# Fitting a nanobody to a DUF6984 protein

A tryptophan sits on a strand of the DUF6984 family protein from *Sphingobacterium daejeonense*, in a patch that mixes greasy and polar side chains. That patch is the target site for a 118-residue nanobody. All structures and outcomes here come from computation, and none has been measured in an experiment.

The target sequence: MENRNLNIQEVLFVESLLKDTVEWKKYILQLRTAKIIDLNVKYCLRFLLQEYNYNDIETFGSNMLQKQVIDLDSVPVLISLDLDRNGNLYELDVWKSDFSDISINIFDTKVVVVNRH

The starting nanobody: QVQLQESGGGLVQAGGSLRLSCAASGTNLSEAFTGWYRQAPGKEREFVATIASEDRISYADSVKGRFTISRDNAKNTVYLQMNSLKPEDTAVYYCAVKLFGRPGIPYWGQGTQVTVSS

A model of the two together, with the target as the first chain:
């Protein structure tokens, strides 16, 4: 899969999640210079950070935060923002809690994201 | 290789209880999103209960107060205690695991039949 730039909706969405984190300045800088490795999974953003060269192999380290949004059928859509083993931005992952297809556009600026209870 | 093994299903009379188990290998359930789901003949699969890595638990309205999900990290197993069973609870019950850092579809167990007679 080819690398691409984030579009503005993706940047704004991820920045809105990062503002609640302790190291948000670090992550925003990483986000604004990152490319996306396309994994062909809807709403998934795998970050390729500028400071990594193309030979670096990055692996999942930890989950930094979890949020949710309520889909049109009232089923929660879960949002995970993860770090690699170096503590750097790794991946945004999005899935519906019943694993069915997601109806709303997660990156729409009108979507309300809340903390998970 | 992630593998999920469900057990504990069977035939029970209405008002009875069953305890389902989902034992996992190849992953730590303490670092995963795990749930119980059920599908009755001719119906769509529905979520029953979920437990997140930080122990946040959710239930479908139809089972609140009757079913309890729990996790034993030492045994790497998630349970579904089902009390006050009704004929409407008759279904194949599946466990599923969504791993952080692994986008895409979850891992599913093979399912275990629960039959509640009136």
């Amino acid at each position: 899969m080819e690398n691409r730039n984030l579009n503005i909706q993706e940047v704004l969405f991820v920045e809105s999640l990062l503002k609640d984190t302790v190291e948000w300045k670090k992550y925003i800088l990483q986000l604004r210079t990152a490319k996306i490795i396309d994994l062909n999974v809807k709403y998934c953003l795998r970050f390729l950070l500028q400071e990594y060269n193309y030979n670096d192999i990055e692996t999942f380290g930890s989950n930094m935060l979890q949020k949710q949004v309520i889909d049109l059928d009232s089923v929660p859509v879960l949002i995970s923002l993860d770090l690699d083993r170096n503590g750097n931005l790794y991946e945004l992952d999005v899935w519906k809690s019943d694993f069915s297809d997601i109806s709303i556009n997660i990156f729409d600026t009108k979507v309300v994201v809340v903390n998970r209870h | 290789q992630v593998q999920l093994q469900e057990s504990g299903g069977g035939l029970v009379q209405a008002g009875g209880s069953l305890r389902l188990s989902c034992a996992a290998s190849g992953t730590n359930l303490s670092e995963a999103f795990t749930g119980w789901y059920r599908q009755a003949p001719g119906k769509e699969r529905e979520f029953v209960a979920t437990i997140a890595s930080e122990d946040r638990i959710s239930y479908a309205d139809s089972v609140k107060g009757r079913f309890t999900i729990s996790r034993d990290n030492a045994k790497n197993t998630v349970y579904l205690q089902m009390n006050s069973l009704k004929p409407e609870d008759t279904a194949v019950y599946y466990c599923a695991v969504k791993l952080f850092g692994r986008p895409g579809i979850p891992y599913w167990g093979q399912g275990t039949q629960v039959t509640v007679s009136s």

The binder initially meets target W95 with F33 from CDR1, the first of its three binding loops, and K98 from CDR3. Each mutant is built on the working design, meaning the best so far, and compared with it.

## 1. A96V and F100G

Do A96V and F100G, both in CDR3, raise binding? They don't; predicted binding falls sharply.

Binder A96 only grazes target F99, but F100 rests against target F60, N63, Q66 and S80. Glycine removes that ring and loosens the backbone, a plausible cost. However, the mutant cannot be placed reliably on the target, and neither change can be blamed alone.

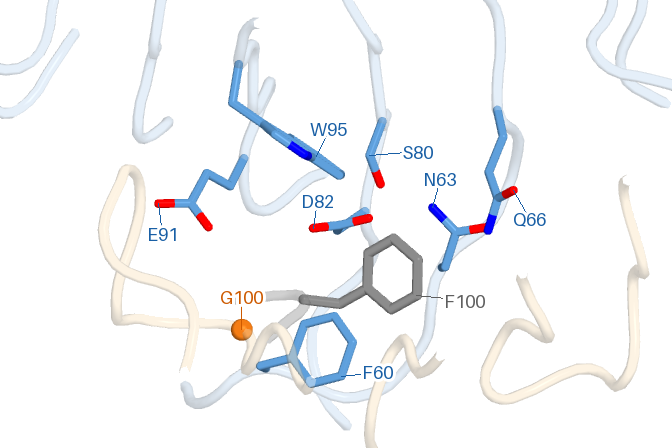
F100G near target F60, N63, Q66 and S80, with the old side chain in gray, the new in orange and target residues in blue. Throughout, dashed lines are the polar contacts of just the one model drawn; the text counts only contacts that most of the models share.

## 2. A32L and S58N

Are A32L in CDR1 and S58N in CDR2 tolerated without loss of affinity? Yes, and predicted affinity even improves.

Neither old residue holds a steady contact, nor does L32. The longer amide of N58 hydrogen-bonds to target Q68 and lies against P76, while binder F100 lets go of target Q66 and S80. N58 offers a visible explanation, though it isn't tested alone. Both changes are kept.

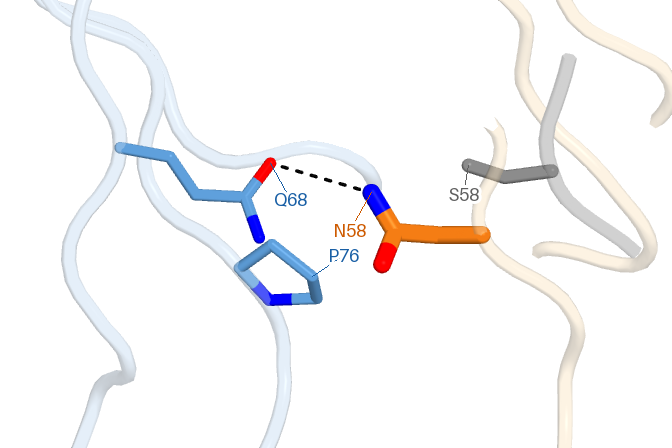
S58N beside target Q68 and P76.

## 3. P106F

After P106F in CDR3, how well does the nanobody bind? Less well than before, by prediction.

Proline sits against target F99, and phenylalanine reaches both F99 and W95. Other contacts appear too, so the loss has no obvious cause; the bulky ring may strain the loop.

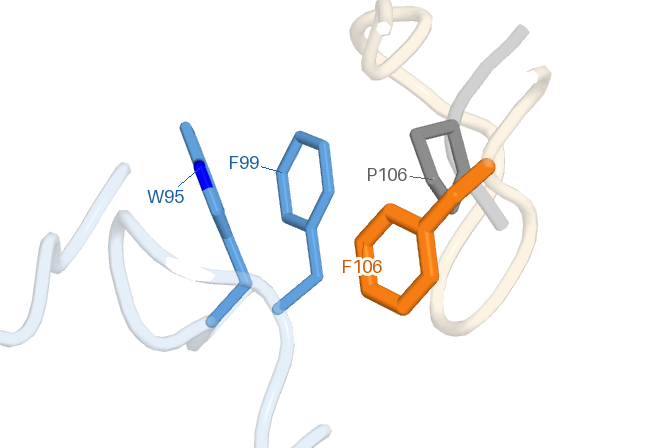
P106F with target W95 and F99.

## 4. E54D and R102E

Is the mutant with E54D in CDR2 and R102E in CDR3 a stronger binder than the working design? Yes, it is modelled as stronger.

Binder E54 has no steady partner, and D54 just brushes target Q66. R102 skims target E91 and D93, whereas E102 skims only E91, so charge pairing doesn't explain the gain. The effect may be indirect: binder F100 regains target Q66 and S80, and binder P103 settles against target V41. Both changes carry forward.

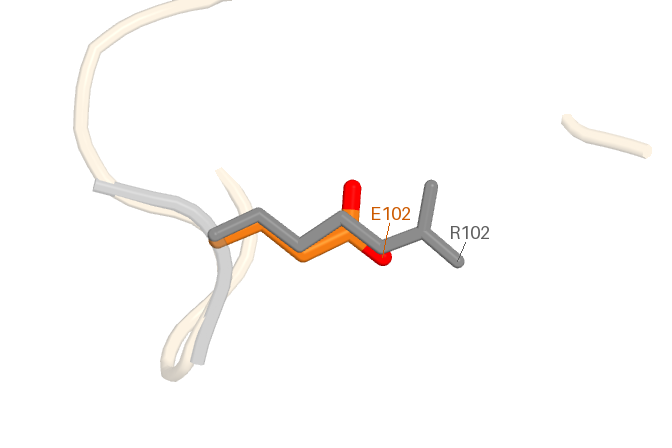
R102E, with no target residue near enough to draw.

## 5. F33T and R56K

Do F33T in CDR1 and R56K in CDR2 make a poorer binder? Yes, a much poorer one in the prediction.

The F33 ring spans target L78, W95, S97 and F99, while the smaller threonine keeps only W95. R56 lies against target Q68, but K56 puts its positive charge near target R116. Binder N58 also loses its hydrogen bond. Reduced packing and repulsion could both contribute.

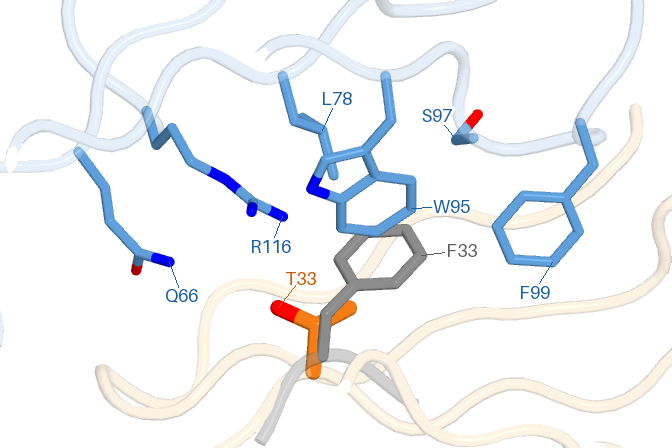
F33T among target L78, W95, S97 and F99.

## 6. A52S and G101E

Does pairing A52S in CDR2 with G101E in CDR3 raise binding? It doesn't; computed binding drops steeply.

Binder residue 52 grazes target Q66 either way. G101 sits lightly against target R46, F60, D82 and E91, whereas E101 finds no lasting contact. Glutamate may be unwelcome near those acidic residues, although A52S could share the blame.

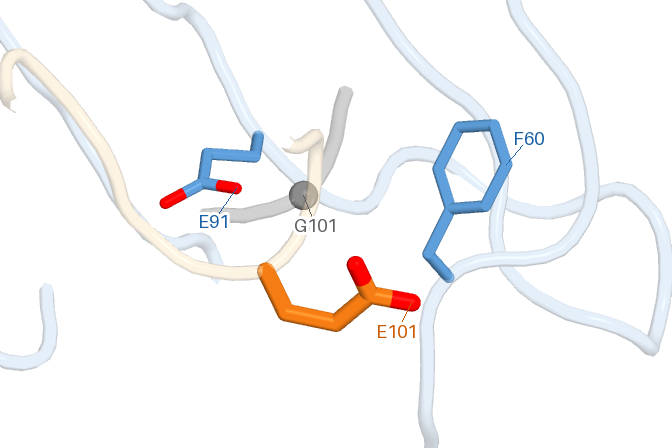
G101E near target F60 and E91.

## 7. F100S

Is F100S in CDR3 tolerated without loss of affinity? No, predicted affinity is lost.

Serine keeps target F60 but gives up N63, Q66 and S80. Made alone, this change suggests that the broad phenylalanine ring provides useful coverage that a short side chain can't match.

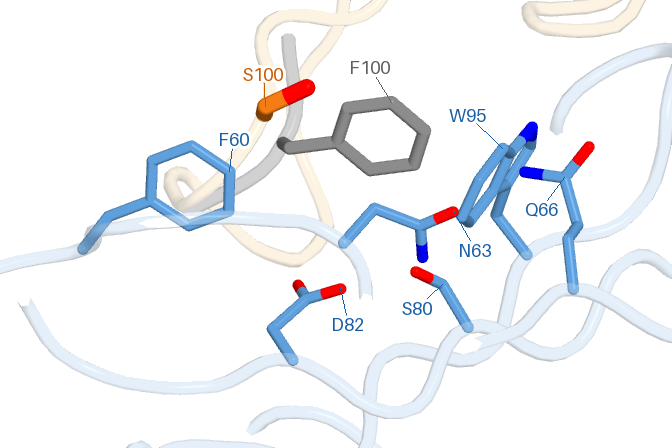
F100S with target F60, N63, Q66 and S80.

## 8. T50Y and F100N

With T50Y in CDR2 and F100N in CDR3, how well does the nanobody bind? It is expected to bind about as well as before.

T50 scarcely reaches target S97; tyrosine leans on P76, L78 and S97 and hydrogen-bonds to Q68. Binder N100 loses target Q66 and S80 but keeps F60 and hydrogen-bonds to N63. These gains may offset the missing phenylalanine and the packing lost by binder F47 and R56. Neither change is kept.

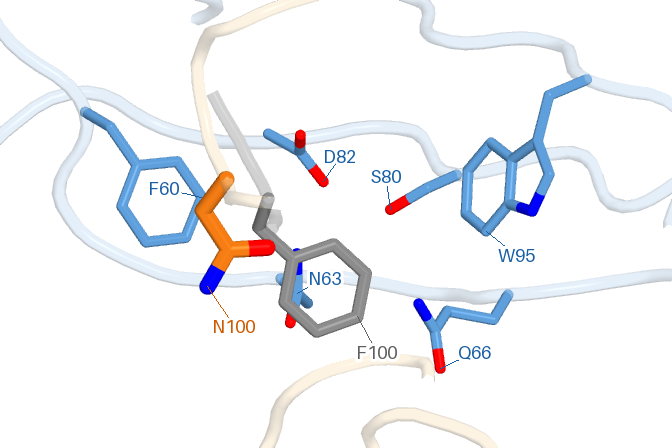
F100N with target F60, N63, Q66 and S80.

## 9. F33Y and S53N

Do F33Y in CDR1 and S53N in CDR2 give a stronger binder? No, it is predicted to be far weaker.

Y33 retains target L78 and W95 and hydrogen-bonds to S97, but leaves F99. N53 bonds to target Q66 just as serine does. Either enlarged side chain might fit poorly, though these modest shifts don't explain so large a drop.

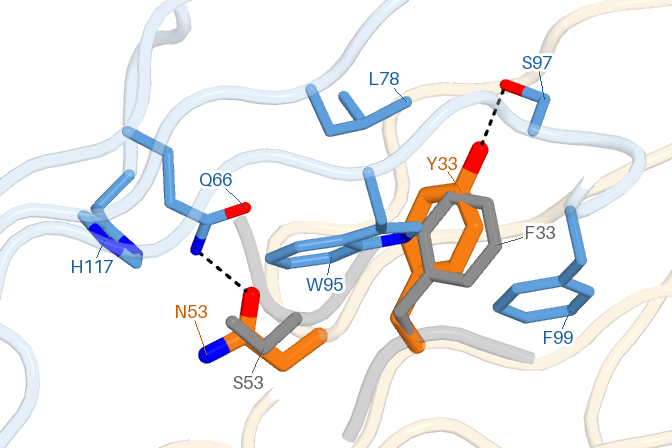
F33Y and S53N with target Q66, L78, W95, S97 and F99.

## 10. P103I

Is the CDR3 mutant P103I a poorer binder than the working design? Yes, it is computed to be poorer.

Both side chains nestle against target V41, C44 and E91, while F47 in the binder's framework loses target S97. Proline's value may lie in how its ring constrains the loop.

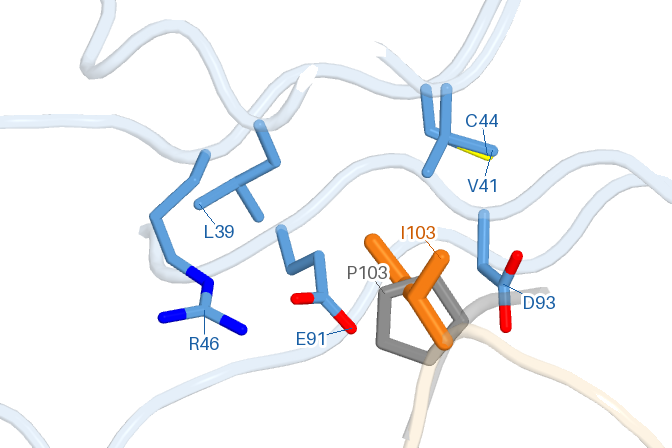
P103I beside target V41, C44 and E91.

## 11. P106A

Does P106A in CDR3 raise binding? It does, according to the prediction.

Alanine preserves the contact with target F99, and binder P103 gains target D93. Given how phenylalanine fares here, a small side chain that also frees the backbone may suit this position. A106 joins the working design.

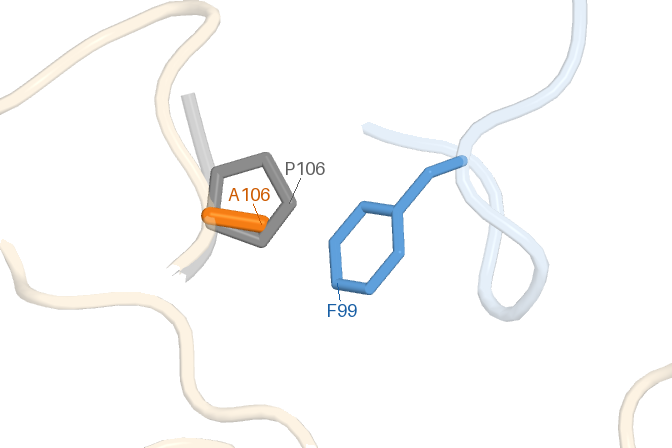
P106A next to target F99.

## 12. E31L

Can CDR1 take E31L without losing affinity? Yes, and modelled affinity even rises.

Neither side chain touches the target steadily. Next door, however, binder L32 now rests on target S80 and W95, while binder F100 releases Q66 and S80, and binder K98 leaves target F99. The change may reseat the loop, bringing a greasy neighbor onto the tryptophan. L31 is kept.

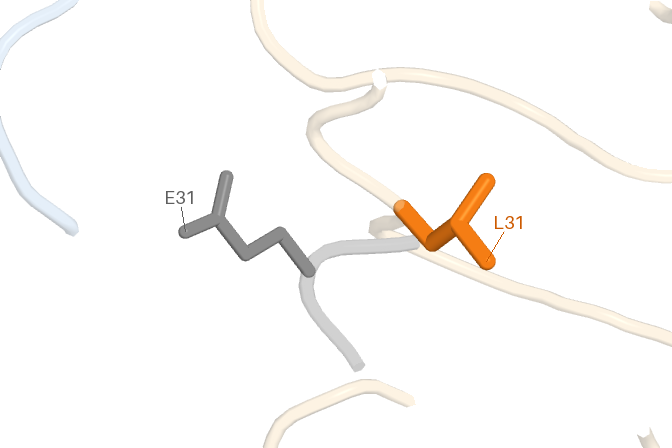
E31L, with the old binder laid onto the new pose and no target residue close enough to draw.

## 13. G104L

After G104L in CDR3, how well does the nanobody bind? Far less well, the prediction says.

Glycine only skims target V41, and leucine makes greasy contact with L39 and V41. But binder L32, F100 and P103 lose target S80, D82 and D93, respectively. Making room for a side chain probably disturbs the wider fit.

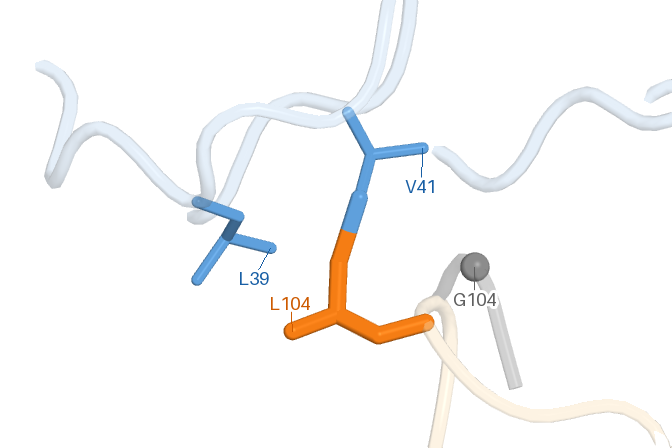
G104L with target L39 and V41.

## 14. S53T

Is the CDR2 mutant S53T stronger than the working design? No, its computed binding is much weaker.

The hydrogen bond to target Q66 survives, yet binder D54 slips off that residue, and binder L32 leaves target S80 and W95. Even an extra methyl group may crowd this spot, consistent with the mutant containing S53N.

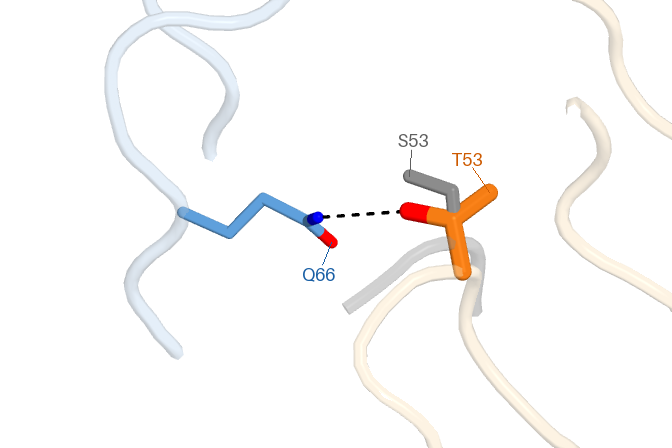
S53T beside target Q66.

## 15. R56Y and G104F

Do R56Y in CDR2 and G104F in CDR3 make a poorer binder? Yes, it is predicted to be far poorer.

By now, R56 hydrogen-bonds to the backbone of target Q66 and lies along K67, Q68, N115 and R116. Tyrosine keeps only Q68 and R116. F104 goes beyond glycine's light touch to cover target L39 and V41, which binder P103 loses. Either change could be costly.

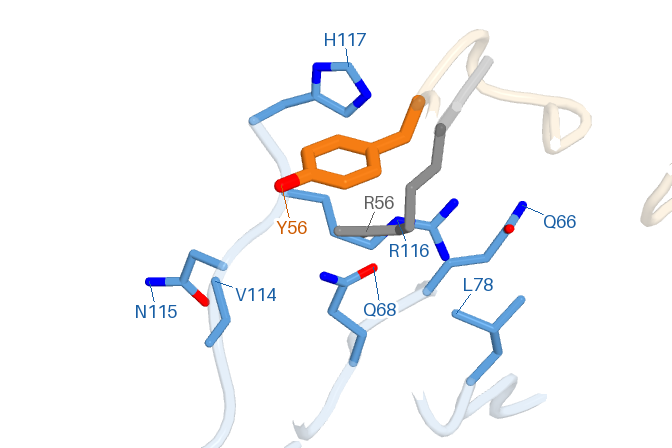
R56Y among target Q66, Q68, N115 and R116.

## 16. D54L

Does D54L in CDR2 raise binding? It doesn't; modelled binding falls a long way.

Aspartate sits against target Q66, and its backbone hydrogen-bonds to target R116. Leucine does neither and merely brushes target N63. A greasy side chain seems ill suited to this polar corner.

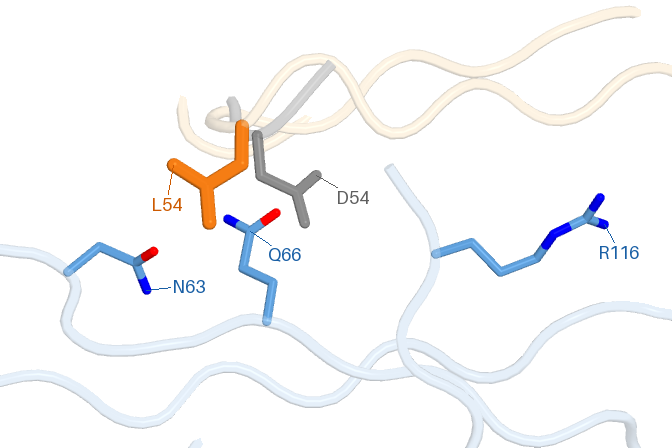
D54L near target N63, Q66 and R116.

## What this target wants

The best design is mutant 12, which carries E31L, A32L, E54D, S58N, R102E and P106A. It is predicted to bind far better than the start, with a confidently modelled interface.

Its sequence: QVQLQESGGGLVQAGGSLRLSCAASGTNLSLLFTGWYRQAPGKEREFVATIASDDRINYADSVKGRFTISRDNAKNTVYLQMNSLKPEDTAVYYCAVKLFGEPGIAYWGQGTQVTVSS

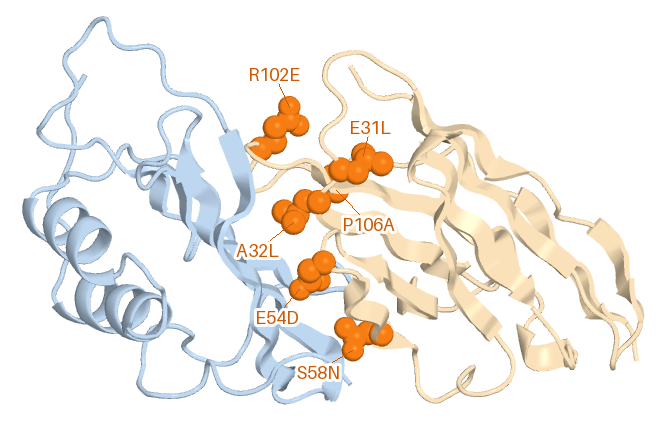
The final complex, with the target in pale blue, the binder in pale orange and side chains that differ from the start as orange spheres.

The predictions favor hydrophobic cover over target W95 and F99, supplied by binder L32, F33 and a small A106. Binder Y37, F47 and W108 add framework contacts, and K98 forms a salt bridge with target D93, though these four are never varied.

Around target Q66, Q68 and R116, they favor a polar CDR2: compact S53 and D54, a long R56 and the amide of N58. In CDR3, they favor proline at 103, glycine at 104 and probably 101, and phenylalanine at 100, although asparagine there breaks even alongside T50Y.

The changes they warn against are extra bulk at binder positions 53, 104 and 106, leucine at 54 and, less certainly because the changes come in pairs, replacing F33 or R56. New contacts at a changed residue don't guarantee better predicted binding, so check what the rest of the interface gains or gives up.